# A minibinder for an M48 family peptidase from unclassified Candidatus Bathyarchaeota

Target sequence: MRIKNTSRYPNSDILRLVKFASKGTNSERVEMHVKNSKWAFAGRAWHDVGNSSIIKVDEQIDDLIVIRIGSPDKFPMTFKYPGLKRAPKYTVNNWKEAIVSLTAHELYHIKQRRTRKRASEIRAEIWAMKKLREYREIF

Starting binder: MRYIVVVKKLEELLRRLGADSPFRREEAEDLLKDIVDFLSKDAGDRYRVSATLVDDDGDLYVIITFEER

Here is the predicted structure of the unmutated complex.
């Protein structure tokens, strides 16, 4: 996975966190951009970008993840996806946890897309919670 | 001075760009920034790209302006 960081957070920490969070999912032909947000955090996968006339990446990249992380004062944050009754509720304590959970969530969406499965926010959130729990057990 | 103005539903634009997952309204501004970043790189030195969100009866629209440099 190629990583481009323009956020306020250190490259070396982001690289380690992304490497941890990507275990158990395929991150080949994926590029990730890490940026700042005015609020807590958000992430999105942009699929099939190698054929895009607008999103410019190397021809070797199939999917782009963009993650935006808020300043430290935005944490901790507890959230649940609005409008998804069965989505898990969880707390993200700091920016490192945001990197782990967002990376896991978006890579799960890429897995769903590449295996021709229906996109499911609930399953992606459950996977993200699992990776976040694993992170907390080690750090 | 030349201007090109494009108006699209945000949901439709995201779908065309390969990002058709549901979005929260709170993330719409960040999505717009990413779209403007993509368009700005594509426009190069020819255009300055800016965009605004407009809420019209519960639908979010993007107004994108390409200003010739």
């Amino acid at each position: 996975m190629r990583i481009k960081n323009t956020s306020r957070y250190p490259n070396s920490d982001i690289l380690r966190l992304v490497k941890f969070a990507s275990k158990g999912t395929n991150s080949e032909r994926v590029e990730m951009h890490v940026k700042n947000s005015k609020w807590a955090f958000a992430g999105r996968a942009w699929h099939d970008v190698g054929n895009s006339s607008i999103i410019k990446v190397d021809e070797q990249i199939d999917d782009l993840i963009v993650i935006r992380i808020g300043s430290p004062d935005k944490f901790p944050m507890t959230f649940k996806y609005p409008g998804l009754k069965r989505a898990p509720k969880y707390t993200v304590n700091n920016w490192k946890e945001a990197i782990v959970s967002l990376t896991a969530h978006e890579l799960y969406h890429i897995k769903q897309r590449r295996t021709r499965k229906r996109a499911s926010e609930i399953r992606a959130e459950i996977w993200a919670m699992k990776k976040l729990r694993e992170y907390r057990e080690i750090f | 001075m030349r201007y090109i103005v494009v108006v699209k539903k945000l949901e439709e634009l995201l779908r065309r760009l390969g990002a058709d997952s549901p979005f929260r309204r709170e993330e719409a501004e960040d999505l717009l920034k990413d779209i403007v970043d993509f368009l700005s790189k594509d426009a190069g030195d020819r255009y300055r790209v800016s965009a605004t969100l407009v809420d019209d009866d519960g639908d979010l629209y993007v107004i994108i302006t390409f200003e010739e440099r």

The structures and binding effects described here, however plausible, were computed and not measured.

## Helix 2 and the target's strands

The first variant swapped D to A at position 42, in the binder's helix 2, and it outperformed the starting design in silico. D42 had formed a salt bridge with target K56, whereas A42 rested against target I54. A small nonpolar group may have suited this spot better, although contacts also shifted elsewhere. The variant became the current lead.

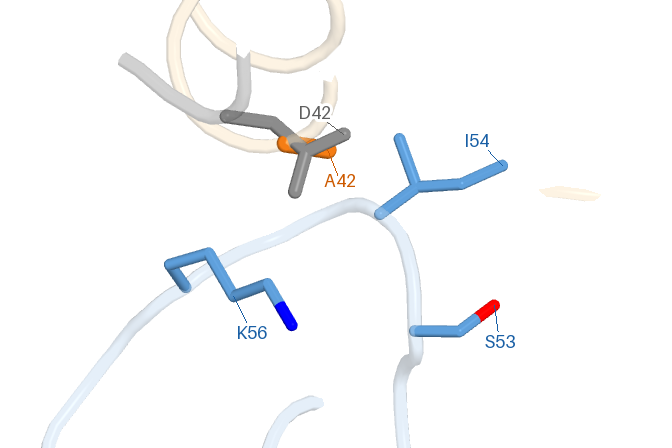
D to A at binder position 42 near target S53, I54 and K56, with the old side chain gray, the new one orange and target residues blue. Throughout, dashed lines are the polar contacts of just the one model drawn; the text goes by what most predictions agree on, which may be fewer bonds.

Three swaps in helix 2 came next: E to D at position 26, D to Y at 34 and L to I at 39. Predicted affinity decreased sharply, and the binder could not be placed reliably. In the current lead, E26 touched target W39, D34 paired with target K35 and R68, and L39 touched target I54. Losing the charge at 34 was a plausible cause, but the swaps were not separated.

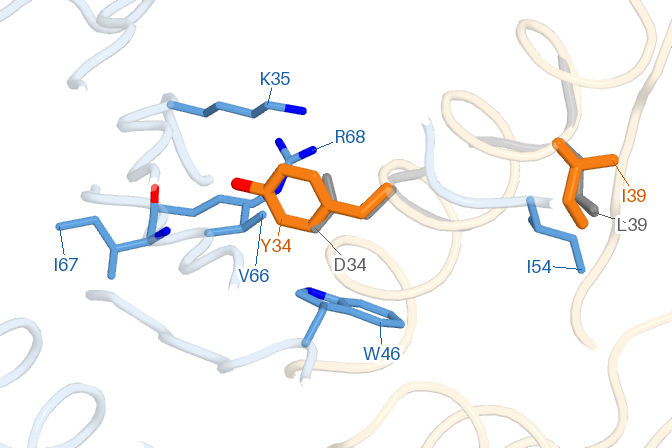
D to Y at 34 and L to I at 39, laid onto the earlier pose, with target K35, W46, I54, V66 and R68.

K to L at position 33, together with D to T at 34, underperformed badly in silico and left the binding mode uncertain. The pair removed both a likely repulsion, between binder K33 and target K38, and the salt bridges of binder D34.

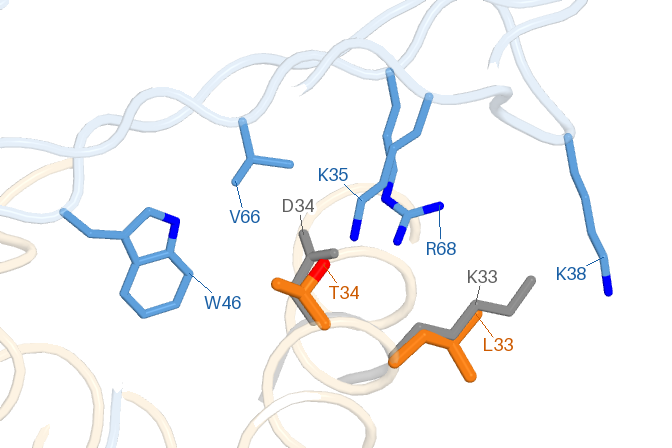
K to L at 33 and D to T at 34, laid onto the earlier pose, with target K35, K38, W46, V66 and R68.

On its own, D to T at position 34 was also predicted to weaken binding greatly, again without a dependable pose. The swap at 33 was therefore not needed for such a loss. In this sequence, the binder seemed to rely on an acid facing target K35 and R68.

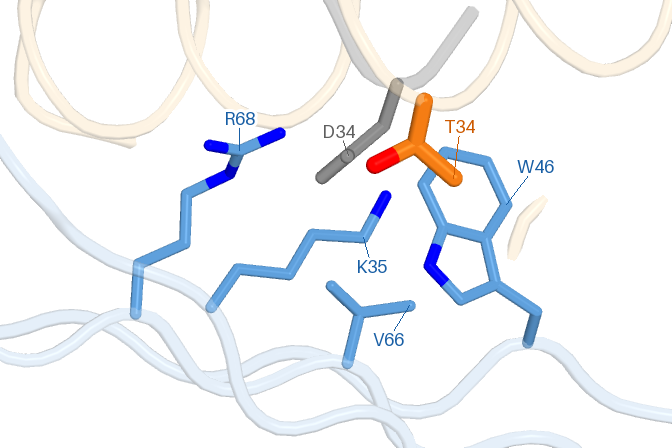
D to T at 34, laid onto the earlier pose, with target K35, W46, V66 and R68.

With F to K at position 38, predicted affinity fell steeply and no clear docking emerged. The binder's F38 had lain against target W46, I55 and L64. Lysine would bring a charge into that hydrophobic patch, which is costly without water or an opposite charge nearby.

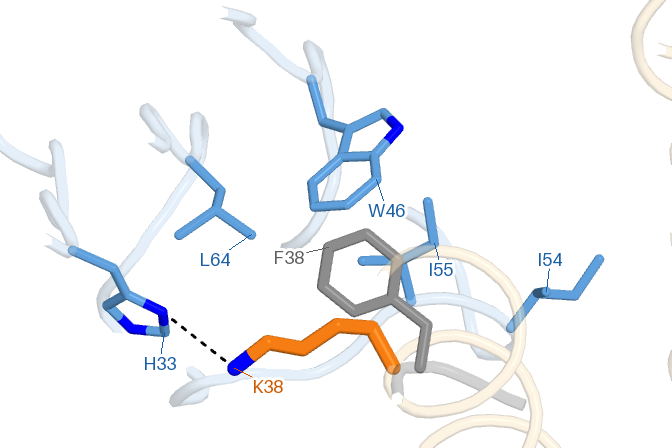
F to K at 38, with target H33, W46, I54, I55 and L64.

## The binder's loop and the target's basic residues

A variant in the loop after helix 1 combined G to H at position 18 with A to E at 19. It was predicted to weaken binding severely, and its placement was unresolved. G18 had hydrogen-bonded backbone to backbone with target H47, while A19 sat against target R44 and W46 and bonded to R44 through the backbone. Such a close approach may leave little room for larger side chains.

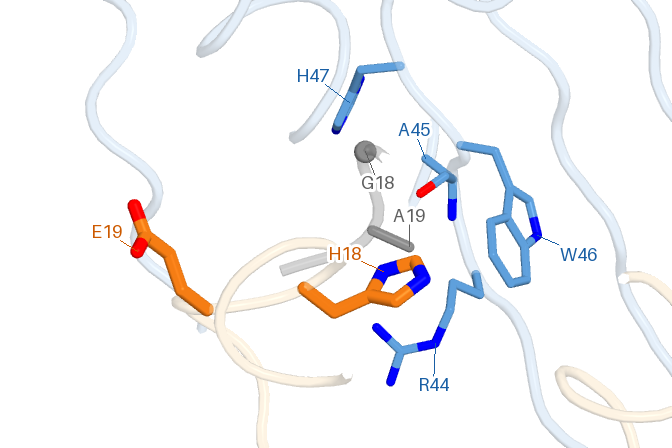
G to H at 18 and A to E at 19, laid onto the earlier pose, with target R44, A45, W46 and H47.

Swapping K to E at position 33 increased predicted affinity. The lysine had sat near the like charge of target K38, and the glutamate instead formed a salt bridge with target R68. Replacing repulsion with attraction probably explained the gain. Binder K41 also came to touch target K56, and E33 was carried forward.

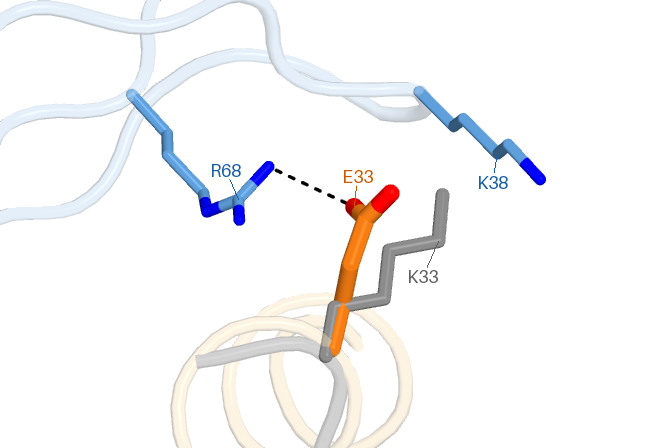
K to E at 33, with target K38 and R68.

The next variant made three swaps: P to Y at position 22, E to P at 29 and A to Y at 43. It outperformed the current lead in silico. In the loop, Y22 kept the backbone hydrogen bond to target R44 and lay against target Y81 and E121. In helix 2, positions 29 and 43 had made no lasting contact, but P29 now met target W39 and Y43 grazed target I54. The added ring contacts may have helped, though no single swap could be credited. All three were kept.

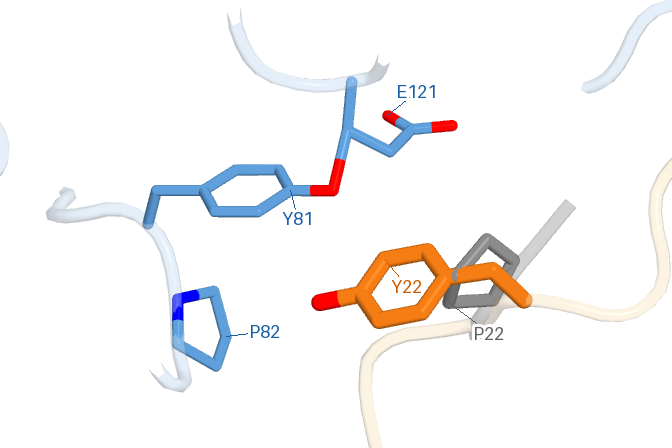
P to Y at 22, with target Y81, P82 and E121.

E to R at position 27 was paired with D to G at 34. Predicted affinity dropped heavily, and the complex had no trustworthy arrangement. The binder's E27 had formed a salt bridge with target R44, and its D34 one with target R68. Arginine would set like charges together, while glycine would remove a side chain and could loosen the helix. Either might have been responsible.

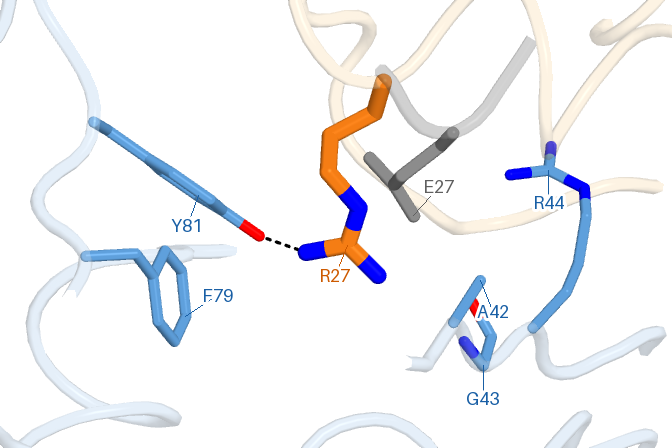
E to R at 27, with target A42, G43, R44, F79 and Y81.

## Around target R44 and W46

F to W at position 23, in the binder's loop, underperformed in silico. Both rings only brushed target R44, so the contacts did not explain the decline.

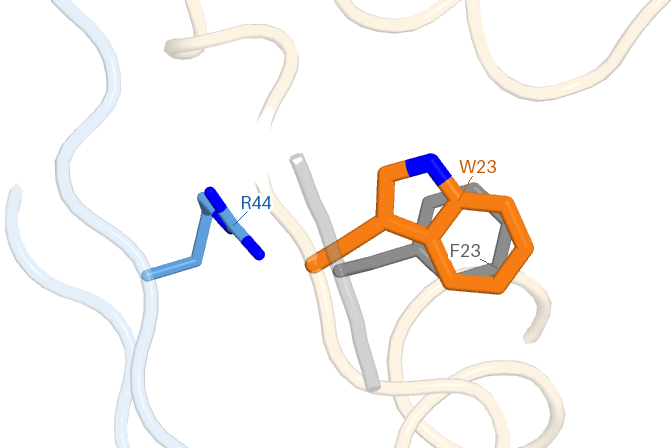
F to W at 23, with target R44.

Helix 2 then received I to N at position 35 and F to Q at 38. This was predicted to weaken binding greatly, leaving the pose in doubt. I35 had lightly touched target W46, and F38 had covered target W46, I55 and L64. As with lysine at 38, polar groups seemed a poor match for this surface, though the swap at 35 may have contributed.

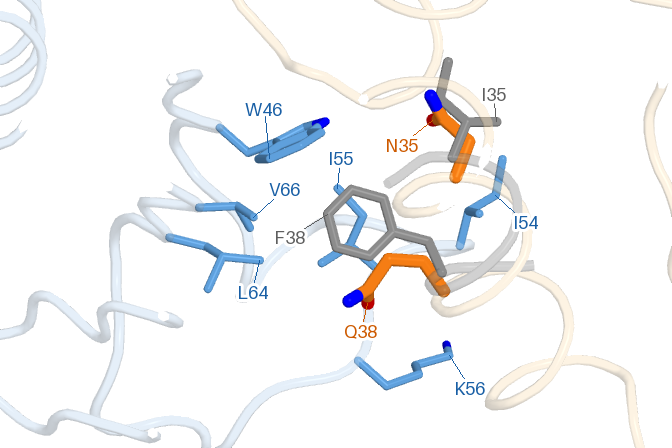
I to N at 35 and F to Q at 38, with target W46, I54, I55, K56, L64 and V66.

Another variant introduced L to F at position 17 in helix 1, with E to Y at 27 and K to F at 41 in helix 2. It underperformed by a wide margin in silico, and the binder shifted on the target. F17 kept the contact with target W46 but lost I54. Y27 lay against target W39, giving up the salt bridge to target R44, and position 41 moved from target K56 to V49 and I61. The loop's backbone hydrogen bonds to target R44 also disappeared. The new aromatic contacts apparently did not make up for these losses.

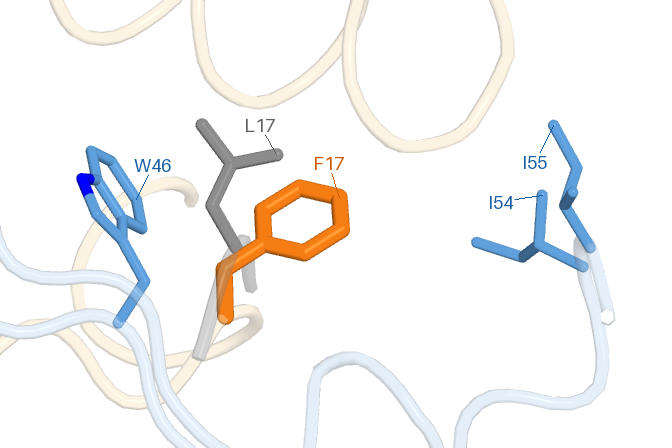
L to F at 17, with target W46, I54 and I55.

Predicted affinity decreased with Y to R at position 22, R to L at 24 and D to N at 30. The binder's R22 kept the backbone bond to target R44 but lost the tyrosine's contacts with target Y81 and E121. L24 nestled against target F79, Y81 and P82, at the cost of a salt bridge to target E125. N30 preserved the aspartate's contacts, including the hydrogen bond to target S37. The loop swaps looked the likelier cause, although removing the charge at 30 could also have mattered.

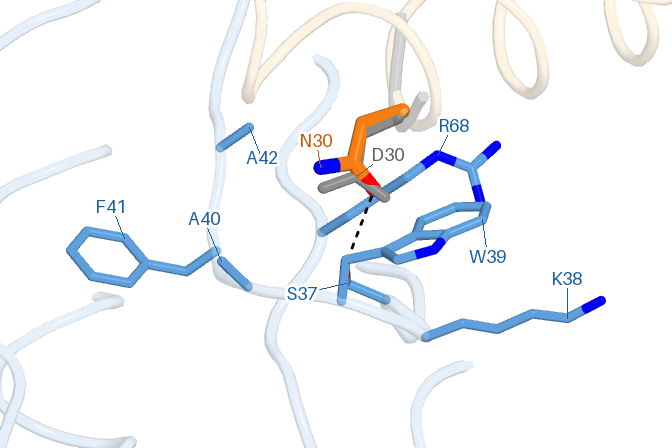
D to N at 30, with target S37, W39, A42 and R68.

F to L at position 23 was predicted to weaken binding. Leucine, like phenylalanine, made only glancing contact with target R44, while nearby contacts were both gained and lost. Since a larger and a smaller residue had each fared worse, F23 may have helped shape the binder's loop.

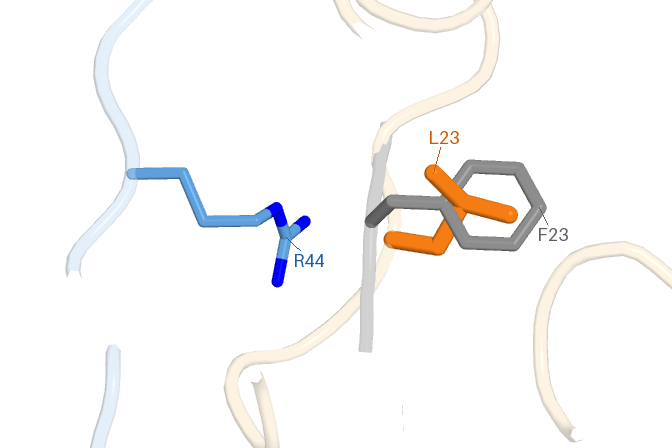
F to L at 23, with target R44.

## Helix 2, strand 3 and the loop

D to T at position 34 returned, this time with V to A at 62 in the binder's strand 3. The variant outperformed the current lead in silico. T34 replaced the salt bridge to target R68 with a hydrogen bond, kept the contact with target V66 and added one with W46. Binder I35 also settled against target W46, while position 62 had no stable target contact before or after.

Threonine offers both a hydroxyl and a methyl group, which could suit this border between charged and hydrophobic surface. Yet the same swap had been very unfavorable earlier. One possible explanation was that binder E33 now supplied a charge partner for target R68, though A62 or the other intervening swaps could also have mattered. Both swaps were carried forward.

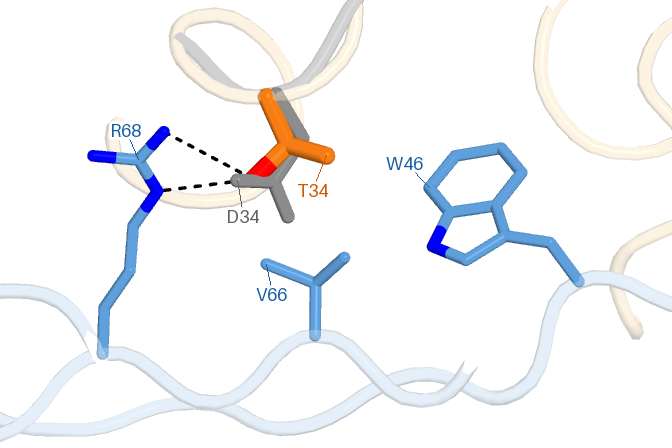
D to T at 34, with target W46, V66 and R68.

L to Y at position 39 left predicted affinity essentially unchanged. Both side chains leaned on target I54, and binder Y43 moved closer to that residue too. The site seemed to tolerate the ring without benefiting, so L39 stayed.

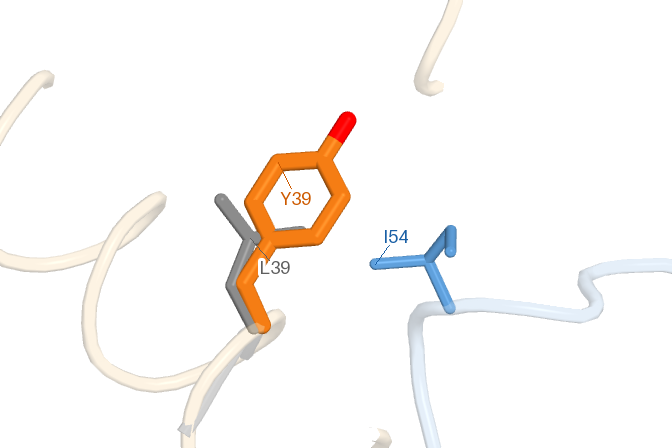
L to Y at 39, with target I54.

T to D at position 34, combined with L to I at 60 and I to V at 63, decreased predicted affinity. D34 formed salt bridges with target K35 and R68 but lacked threonine's contacts with target W46 and V66. This was consistent with threonine suiting the current lead better. However, the two swaps in strand 3, which had no persistent target contact, could have affected the binder's fold.

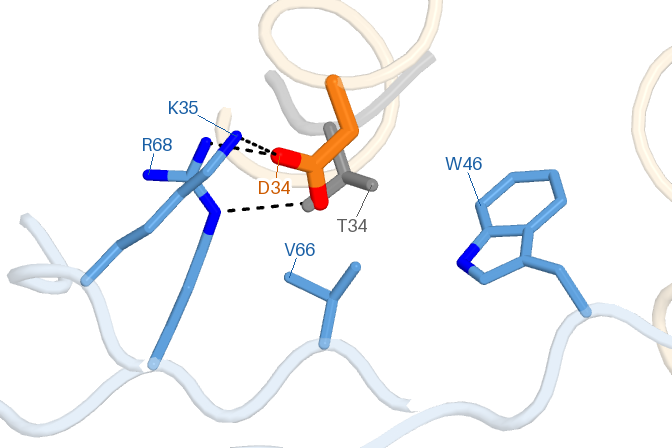
T to D at 34, with target K35, W46, V66 and R68.

A variant with F to R at position 23, E to A at 27 and D to Q at 30 underperformed drastically in silico and could not be positioned with certainty. It replaced the loop's phenylalanine, removed the acid that paired with target R44, and altered the residue that bonded to target S37 and touched target W39, A42 and R68. Losing two acids and adding a base probably suited this positive surface poorly.

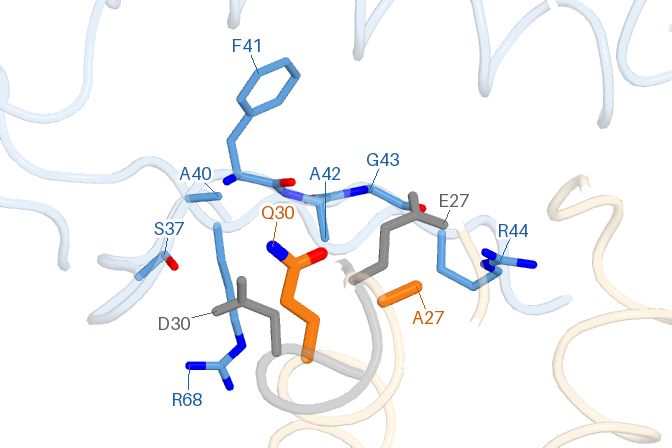
E to A at 27 and D to Q at 30, laid onto the earlier pose, with target S37, A42, R44 and R68.

## The resulting interface

The best design overall carried Y22, P29, E33, T34, A42, Y43 and A62. Its predicted affinity was far higher than that of the start, and its interface was modelled with confidence.

Final binder: MRYIVVVKKLEELLRRLGADSYFRREEAPDLLETIVDFLSKAYGDRYRVSATLVDDDGDLYAIITFEER

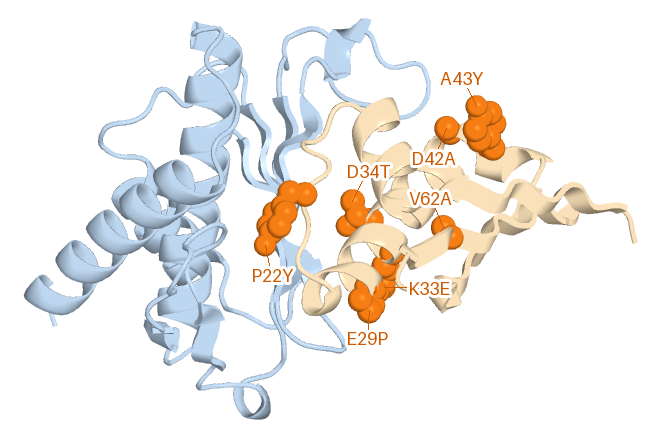
The whole final complex, with the target pale blue, the binder pale orange and the side chains that differ from the start as orange spheres.

The predictions favor nonpolar cover for the target patch formed by W46, I54, I55, L64 and V66. Binder F38 was central to it, supported by L14, L17, I35, L39 and the small A42. Along the target's basic surface, they favor acids: binder E27 for target R44, E33 for R68, and D37 for K35 and R68, with D30 bonding to target S37. Binder position 34 depended on context, with threonine favored only in the later sequence that included E33 and A62.

In the binder's loop, the predictions favor small residues at 18 and 19, phenylalanine at 23, and backbone hydrogen bonds to target R44 and H47. The best design also placed its Y22 against target E121, R24 against target E125 and P29 against target W39, although their separate contributions were not established.

The computed results argue against charged or polar residues at binder position 38, lysine at 33, and added bulk at 18 and 19. They also discourage giving up the acid at 27, since every variant that did so, always alongside other swaps, was predicted to bind far more weakly.